# Editing an antibody against peptidyl-prolyl cis-trans isomerase

The target, peptidyl-prolyl cis-trans isomerase: MSNELQVVDIQPGNGKEVVKGALITTQYNGFLEDGTKFDSSYDRGRPFQCVIGTGRVIKGWDQGLMGMKVGGKRKLFVPAHLAYGDRQIGAHIKPNSNLIFEIELLEVLTRDD

The starting Fv, numbered sequentially along its heavy (H:) and light (L:) chains: VH: QVQLVQSGAEVKKPGASVKVSCKASGYTFAENGINWMRQAPGQGLEWMGWISGVSLSPTYADKFQGRVTFTLDTSISTAYMELSRLRSDDTAVYYCAREPLKYSLFRLDYWGQGTLVTVSS VL: DVVMTQSPLSLPVTLGQPASISCRSSQSPVKKDSFSFYHWYLQKPGQSPQLLIYLISNRFSGVPDRFSGSGSGTDFTLKISRVEAEDVGVYYCMQMSADSVTFGQGTKLEIK

The predicted pose of the binder on its target:
Amino acid sequence: MSNELQVVDIQPGNGKEVVKGALITTQYNGFLEDGTKFDSSYDRGRPFQCVIGTGRVIKGWDQGLMGMKVGGKRKLFVPAHLAYGDRQIGAHIKPNSNLIFEIELLEVLTRDD
Amino acid sequence: QVQLVQSGAEVKKPGASVKVSCKASGYTFAENGINWMRQAPGQGLEWMGWISGVSLSPTYADKFQGRVTFTLDTSISTAYMELSRLRSDDTAVYYCAREPLKYSLFRLDYWGQGTLVTVSS
Amino acid sequence: DVVMTQSPLSLPVTLGQPASISCRSSQSPVKKDSFSFYHWYLQKPGQSPQLLIYLISNRFSGVPDRFSGSGSGTDFTLKISRVEAEDVGVYYCMQMSADSVTFGQGTKLEIK
Repeated sequence: MSNELQVVDIQPGNGKEVVKGALITTQYNGFLEDGTKFDSSYDRGRPFQCVIGTGRVIKGWDQGLMGMKVGGKRKLFVPAHLAYGDRQIGAHIKPNSNLIFEIELLEVLTRDD
Repeated sequence: QVQLVQSGAEVKKPGASVKVSCKASGYTFAENGINWMRQAPGQGLEWMGWISGVSLSPTYADKFQGRVTFTLDTSISTAYMELSRLRSDDTAVYYCAREPLKYSLFRLDYWGQGTLVTVSS
Repeated sequence: DVVMTQSPLSLPVTLGQPASISCRSSQSPVKKDSFSFYHWYLQKPGQSPQLLIYLISNRFSGVPDRFSGSGSGTDFTLKISRVEAEDVGVYYCMQMSADSVTFGQGTKLEIK
């Protein structure tokens, strides 16, 4: 995997666009490079909500979801330095793990909504 | 049982530095943030900034930019706030507080007990 | 910067009676900024602040149902339906955004 974030649009959205500071609602699957699923909002049975571009998610998300539109699906290939770096996270994410995410954008809210 | 336990009171002279620790337990440290506030005697609360347990990136309030440093030691679930070039008007109780980042809606739900820092000549 | 203004700053209340605290933000929501969220905290004598109400009207875990919050735009209200002795302390409203946190001046509630 390259040392850079790779962003692949699987499906373009046509709704409201992600901008810095927006409250976004997503569904996602997270995988290791070997295909092991380490996290999923689908498996938890509820969407994941965060404020984007503010350091509250990994840098790969803050960078890779910018400009995405509601209804879109995006794949992110996140090198470790834009994910958790040399930290161990739970049982699956070992130090220097590159991560892969499949993300569906359900909603974007801004101050004017 | 979310708990934030801060280091003990400090007495400092003007021009010195102080480093306050905030040890977290009862939650996943790497999925949360730590915000720092202070409260001068008889006064209200003042925000100093925060540091993300996810990105490890600090954000400092403008007033403290250049004098404060936030760090984390994730191996022991501990946050640190270091304030340099202390003045007498830095005398305050310093608080850390948890910001949940997963499903976050910008709230500070659990607070440390506070650390009194007294700056006097 | 956002300024949060509370009223009253001192609130003596007879035990068992209702209490109401108002808070006003100097800024309404603006399209350029990230979301701002509004909360209420109680600092009991000698203690650290504790979260009471988040997102204007939601009670935090363990907060009695005699506490309620309401508001819209720039005006927010905390109400206590029946004040109890344990409710004594300083109440703060608070605005939080991605890179800014601002507290009101505090309202000291005491039993008269």

All structures and binding changes here are computed predictions, not laboratory measurements.

## 1. Mutant L:S36T

What does L:S36T do to binding?

It greatly strengthens predicted binding and becomes the running best. This CDR-L1 position only grazes target R111, before and after. Nearby, L:K32 and L:S34 gain backbone hydrogen bonds with R111 and L:D33 settles against target V19, while L:A98 leaves target T54. Threonine's branched side chain may help indirectly, by shaping the loop.

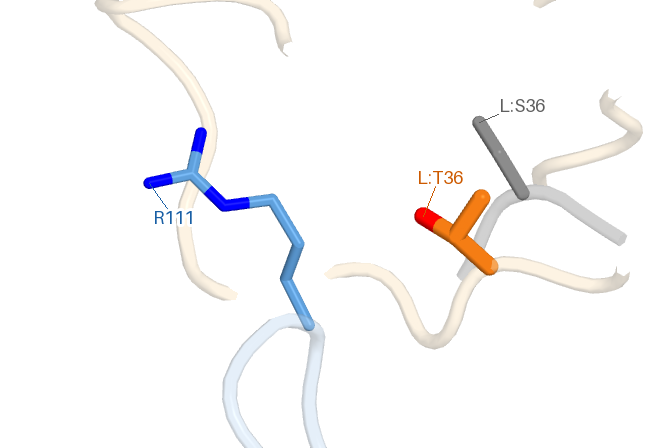
L:S36T beside target R111, with the old side chain gray, the new one orange and the target blue. The close-ups each come from a single predicted structure, whose polar contacts are dashed; the discussion ignores those that don't recur across predictions.

## 2. Mutant L:K31W

Would L:K31W be considered an affinity-maturing change?

No, it sharply erodes predicted affinity. Lysine only brushes target R111, whereas tryptophan rests on target G21. However, L:S34 and L:F35 lose their backbone bonds to R111 and G21, and L:F37 leaves target L23. The bulky ring probably displaces CDR-L1.

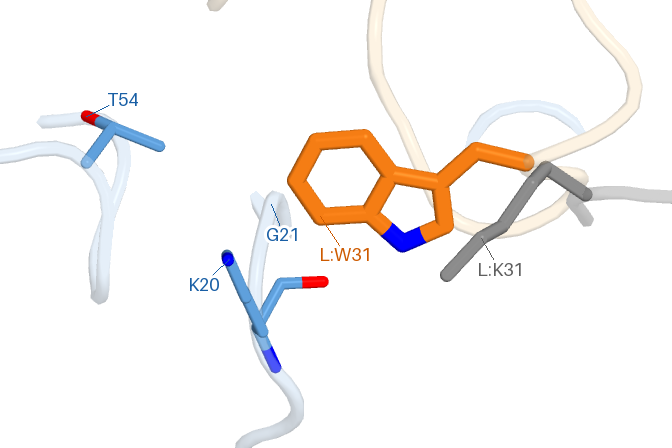
L:K31W with target K20, G21 and T54.

## 3. Mutant L:D33Y

Can L:D33Y be regarded as beneficial for engagement of the target?

No, it is predicted to be detrimental. Aspartate lies against target V19, while tyrosine merely skims target T110 and R111. A large aromatic ring seems a poor fit here.

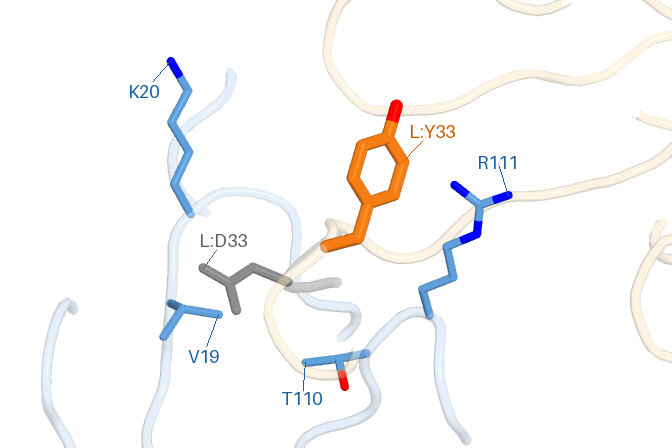
L:D33Y with target V19, K20, T110 and R111.

## 4. Mutant L:D99N

What does L:D99N do to binding?

It weakens modelled binding. This CDR-L3 aspartate grazes target K20, and asparagine finds no lasting contact. H:L105 and L:A98 gain packing, but H:S55 leaves target G55 and L:S34 loses its backbone bond to target R111. Attraction between the acid and K20 may matter despite their slight contact.

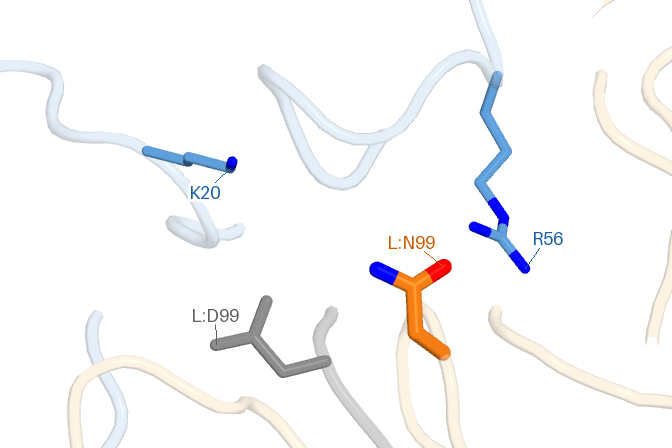
L:D99N with target K20 and R56.

## 5. Mutant H:E99D

Would H:E99D count as affinity maturation?

No, computed affinity falls. Both acids form a salt bridge from CDR-H3 to target R56, so the contacts do not explain the loss. Perhaps the shorter aspartate reaches the arginine with poorer geometry.

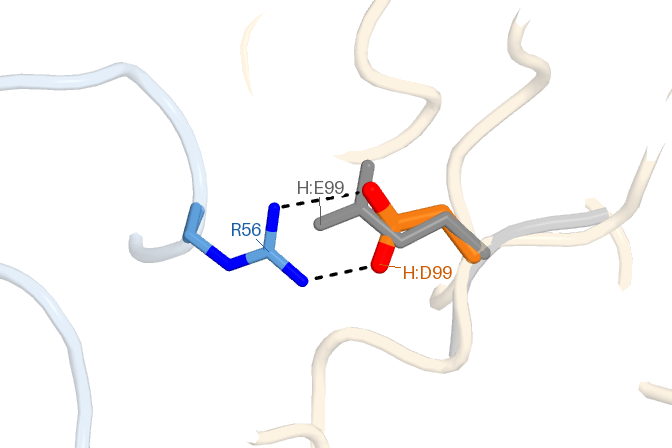
H:E99D with target R56.

## 6. Mutant L:D33V

Can L:D33V be regarded as helpful for engagement?

No, it is expected to be detrimental. Valine keeps the contact with target V19 and adds target T110, and L:A98 regains target T54. Yet L:S28, L:K32 and L:S34 lose their backbone hydrogen bonds to target R111, which apparently outweigh the added packing.

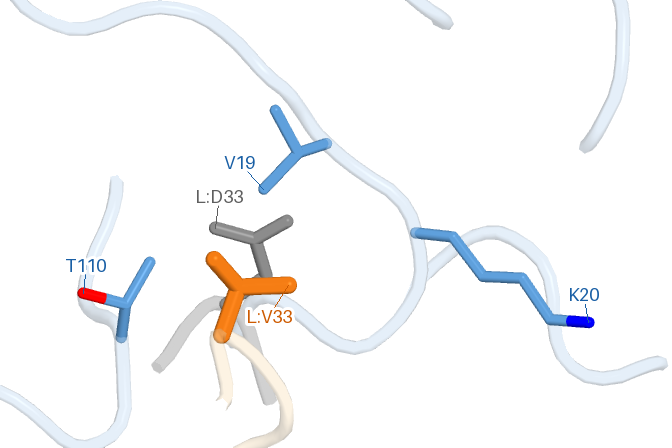
L:D33V with target V19, K20 and T110.

## 7. Mutant L:D33W

What does L:D33W do to binding?

It weakens predicted binding. Tryptophan trades packing against target V19 for glancing contacts with target K20, G21, T110 and R111. L:A98 regains target T54, but L:K32 and L:S34 lose their bonds to R111. Since tyrosine and valine also fare worse, this position probably prefers a small acid in its basic surroundings.

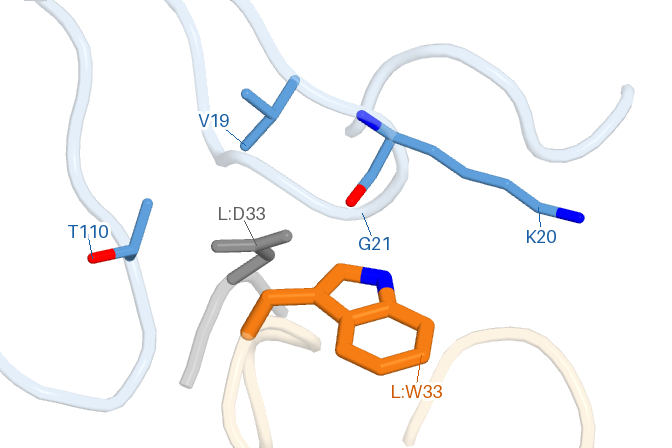
L:D33W with target V19, K20, G21 and T110.

## 8. Mutant H:W50D

Would H:W50D be considered affinity-maturing?

No, it severely erodes predicted affinity. This CDR-H2 tryptophan lies against target R56, and the mutant cannot be placed reliably on the target. Aromatic rings pair well with arginine's flat, charged end, and an opposite charge seems unable to replace that broad surface.

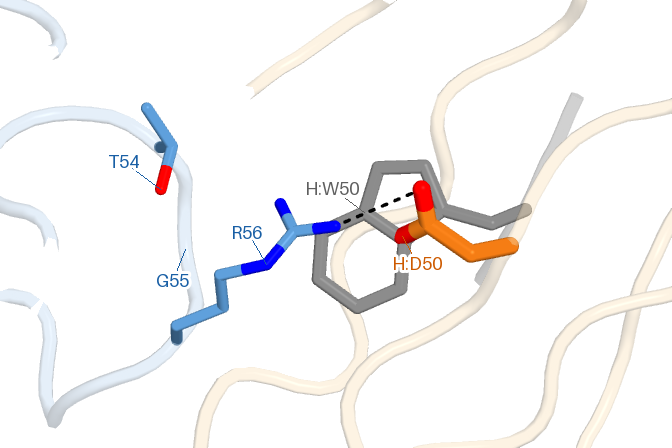
H:W50D with target T54, G55 and R56.

## 9. Mutant H:V54D/L:S34D

Can H:V54D/L:S34D be regarded as beneficial?

No, the pair is predicted to be highly detrimental. H:V54 nestles against target V57 and I58, with a backbone bond to target R87. L:S34 meets target G21 and bonds to the backbone of target R111. The mutant's placement is uncertain, so its contacts are unknown. Burying an acid against hydrophobic residues is plausibly costly, but neither edit can be blamed alone.

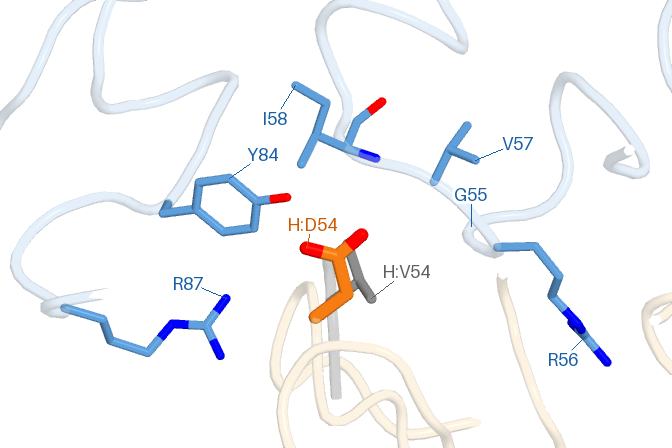
H:V54D with target G55, R56, V57, I58, Y84 and R87.

## 10. Mutant H:L56D

What does H:L56D do to binding?

It weakens computed binding. The CDR-H2 leucine leans on target R87, while aspartate holds no stable contact. Although its charge complements arginine, it may lack the reach and nonpolar surface needed here.

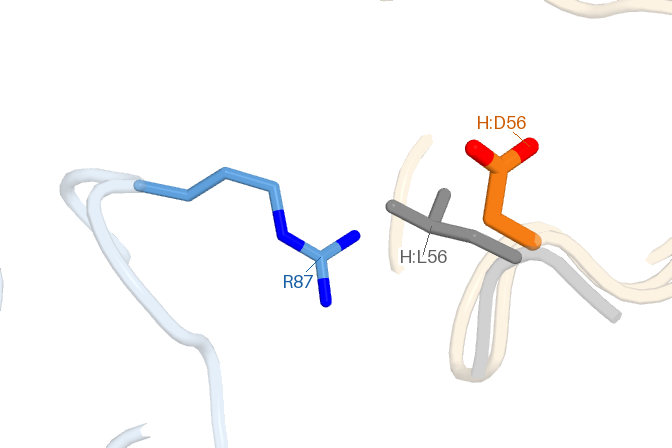
H:L56D with target R87.

## 11. Mutant H:E99W

Would H:E99W mature affinity?

No, predicted affinity drops steeply. Tryptophan cannot form glutamate's salt bridge with target R56, and no reliable arrangement of the complex emerges. Together with H:E99D, this suggests that both charge and fit matter here.

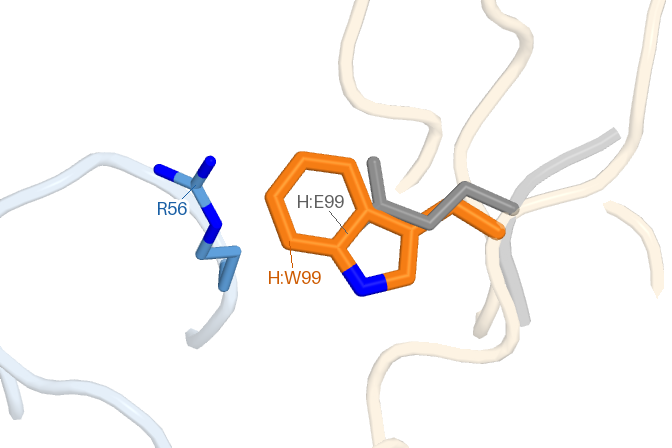
H:E99W with target R56.

## 12. Mutant H:L105Q/L:V30L

Can H:L105Q/L:V30L be regarded as beneficial for engagement?

Yes, the pair is predicted to help, and both edits join L:S36T in the running best. H:L105 only brushes target Q49, and glutamine makes no persistent contact. Neither does valine or leucine at L:30. Elsewhere, L:Q27 comes to rest on target R111. The benefit may be indirect, and the contacts do not reveal which edit supplies it.

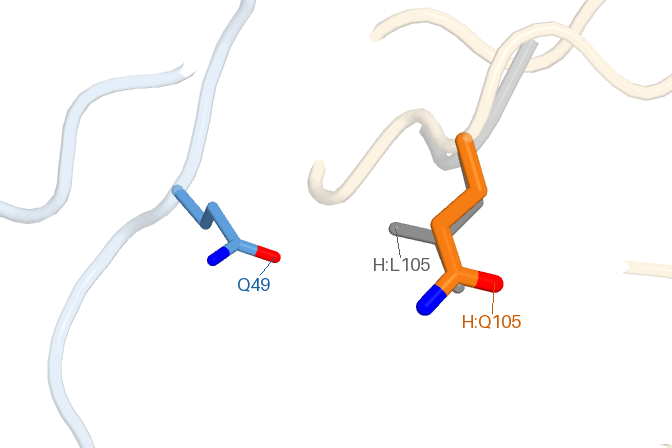
H:L105Q with target Q49.

## 13. Mutant H:Y103F/L:F35S

What does H:Y103F/L:F35S do to binding?

It greatly weakens predicted binding. At H:103, phenylalanine touches target R44 and F48 but lacks tyrosine's hydrogen bond to R44 and contact with target R46. L:F35 covers target L23, L109 and T110 and bonds to the backbone of target G21, whereas serine only skims G21 and L23. L:A98 regains target T54. Uncovering the hydrophobic patch is a likely cost, although the edits' effects cannot be separated.

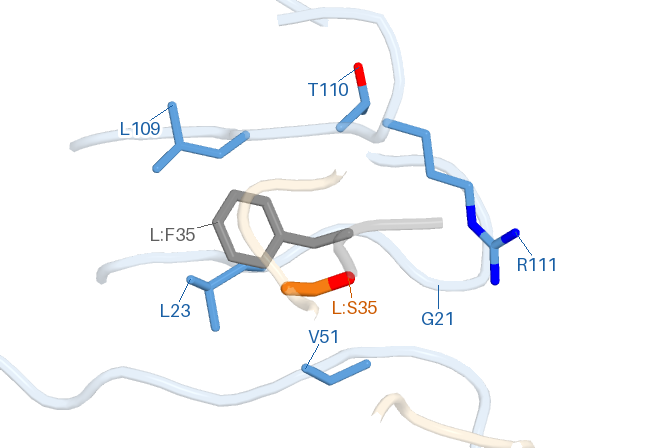
L:F35S with target G21, L23, V51, L109, T110 and R111.

## 14. Mutant H:L56R

Would H:L56R be considered an affinity-maturing change?

No, it erodes modelled affinity. Like leucine, arginine lies against target R87, but it brings positive charges together. The loss comes even though L:D99 gains a salt bridge with target K20 and H:K102 no longer crowds target R44. With aspartate also worse, uncharged packing appears to suit H:56.

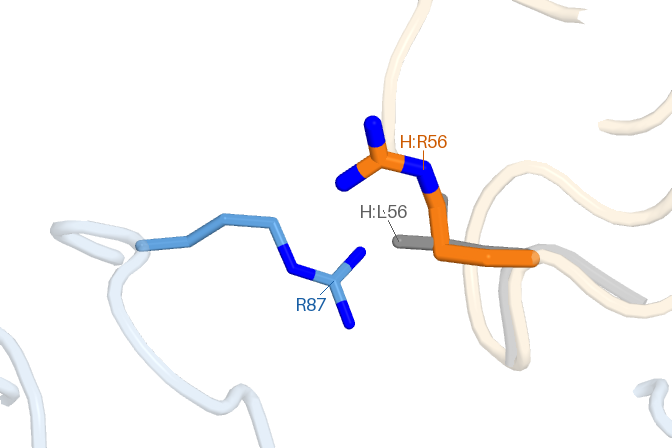
H:L56R with target R87.

## 15. Mutant H:S104D

Can H:S104D be regarded as beneficial for engagement?

Yes, it is predicted to be beneficial and joins the running best. Serine grazes target L23 and Q49, while aspartate has no lasting contact. Around it, H:K102 gains a salt bridge with target D39, and H:Q105 hydrogen-bonds to the Q49 backbone. H:Y103 swaps its hydrogen bond with target R44 for packing and leaves target R46 and F48. Aspartate probably acts by rearranging CDR-H3.

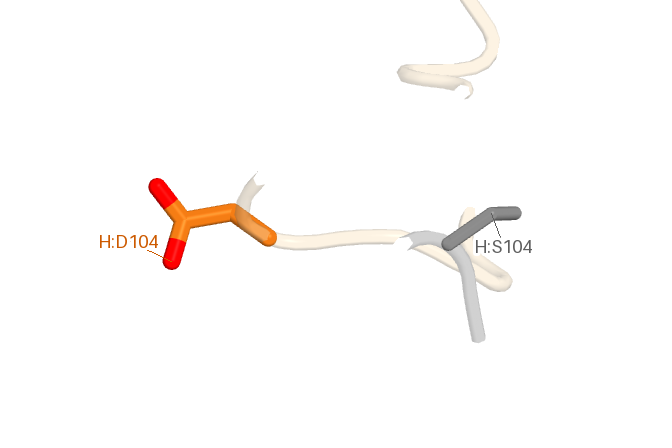
H:S104D, with the old binder laid onto the new pose and no target residue close enough to draw.

## What the predictions favor

The best design combines L:V30L, L:S36T, H:S104D and H:L105Q. It is predicted to bind far better than the start, with a confidently modelled interface.

Its sequence: VH: QVQLVQSGAEVKKPGASVKVSCKASGYTFAENGINWMRQAPGQGLEWMGWISGVSLSPTYADKFQGRVTFTLDTSISTAYMELSRLRSDDTAVYYCAREPLKYDQFRLDYWGQGTLVTVSS VL: DVVMTQSPLSLPVTLGQPASISCRSSQSPLKKDSFTFYHWYLQKPGQSPQLLIYLISNRFSGVPDRFSGSGSGTDFTLKISRVEAEDVGVYYCMQMSADSVTFGQGTKLEIK

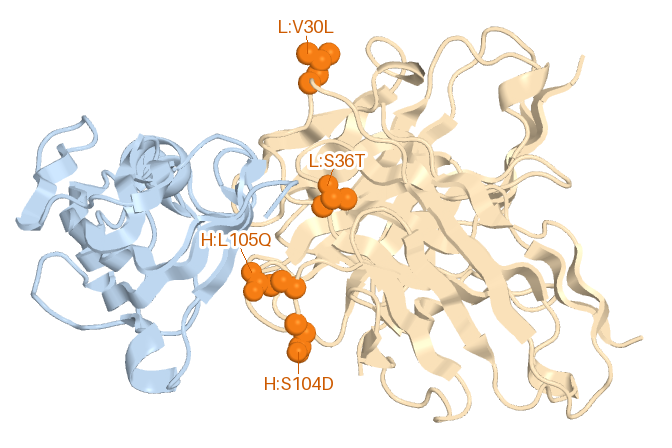
The final complex, with the target pale blue, the binder pale orange and side chains that differ from the start as orange spheres.

The predictions favor surrounding target R56 with an aromatic ring at H:50 and glutamate at H:99, and meeting target R87 with uncharged leucine at H:56. They also appear to favor hydrophobic cover, from H:V54 on target V57 and I58 and from L:F35 on target L23 and L109, though that evidence comes from paired edits. In CDR-L1, they favor aspartate at L:33 and a shape that preserves backbone bonds to target G21 and R111.

Predicted gains come from modest edits at loop positions with little direct contact, such as threonine at L:36 and aspartate at H:104. The changes to avoid are bulky rings at L:31, L:33 or H:99, removal of the acid at L:99, either charge at H:56, and trading good packing for an acid simply because a target arginine is near.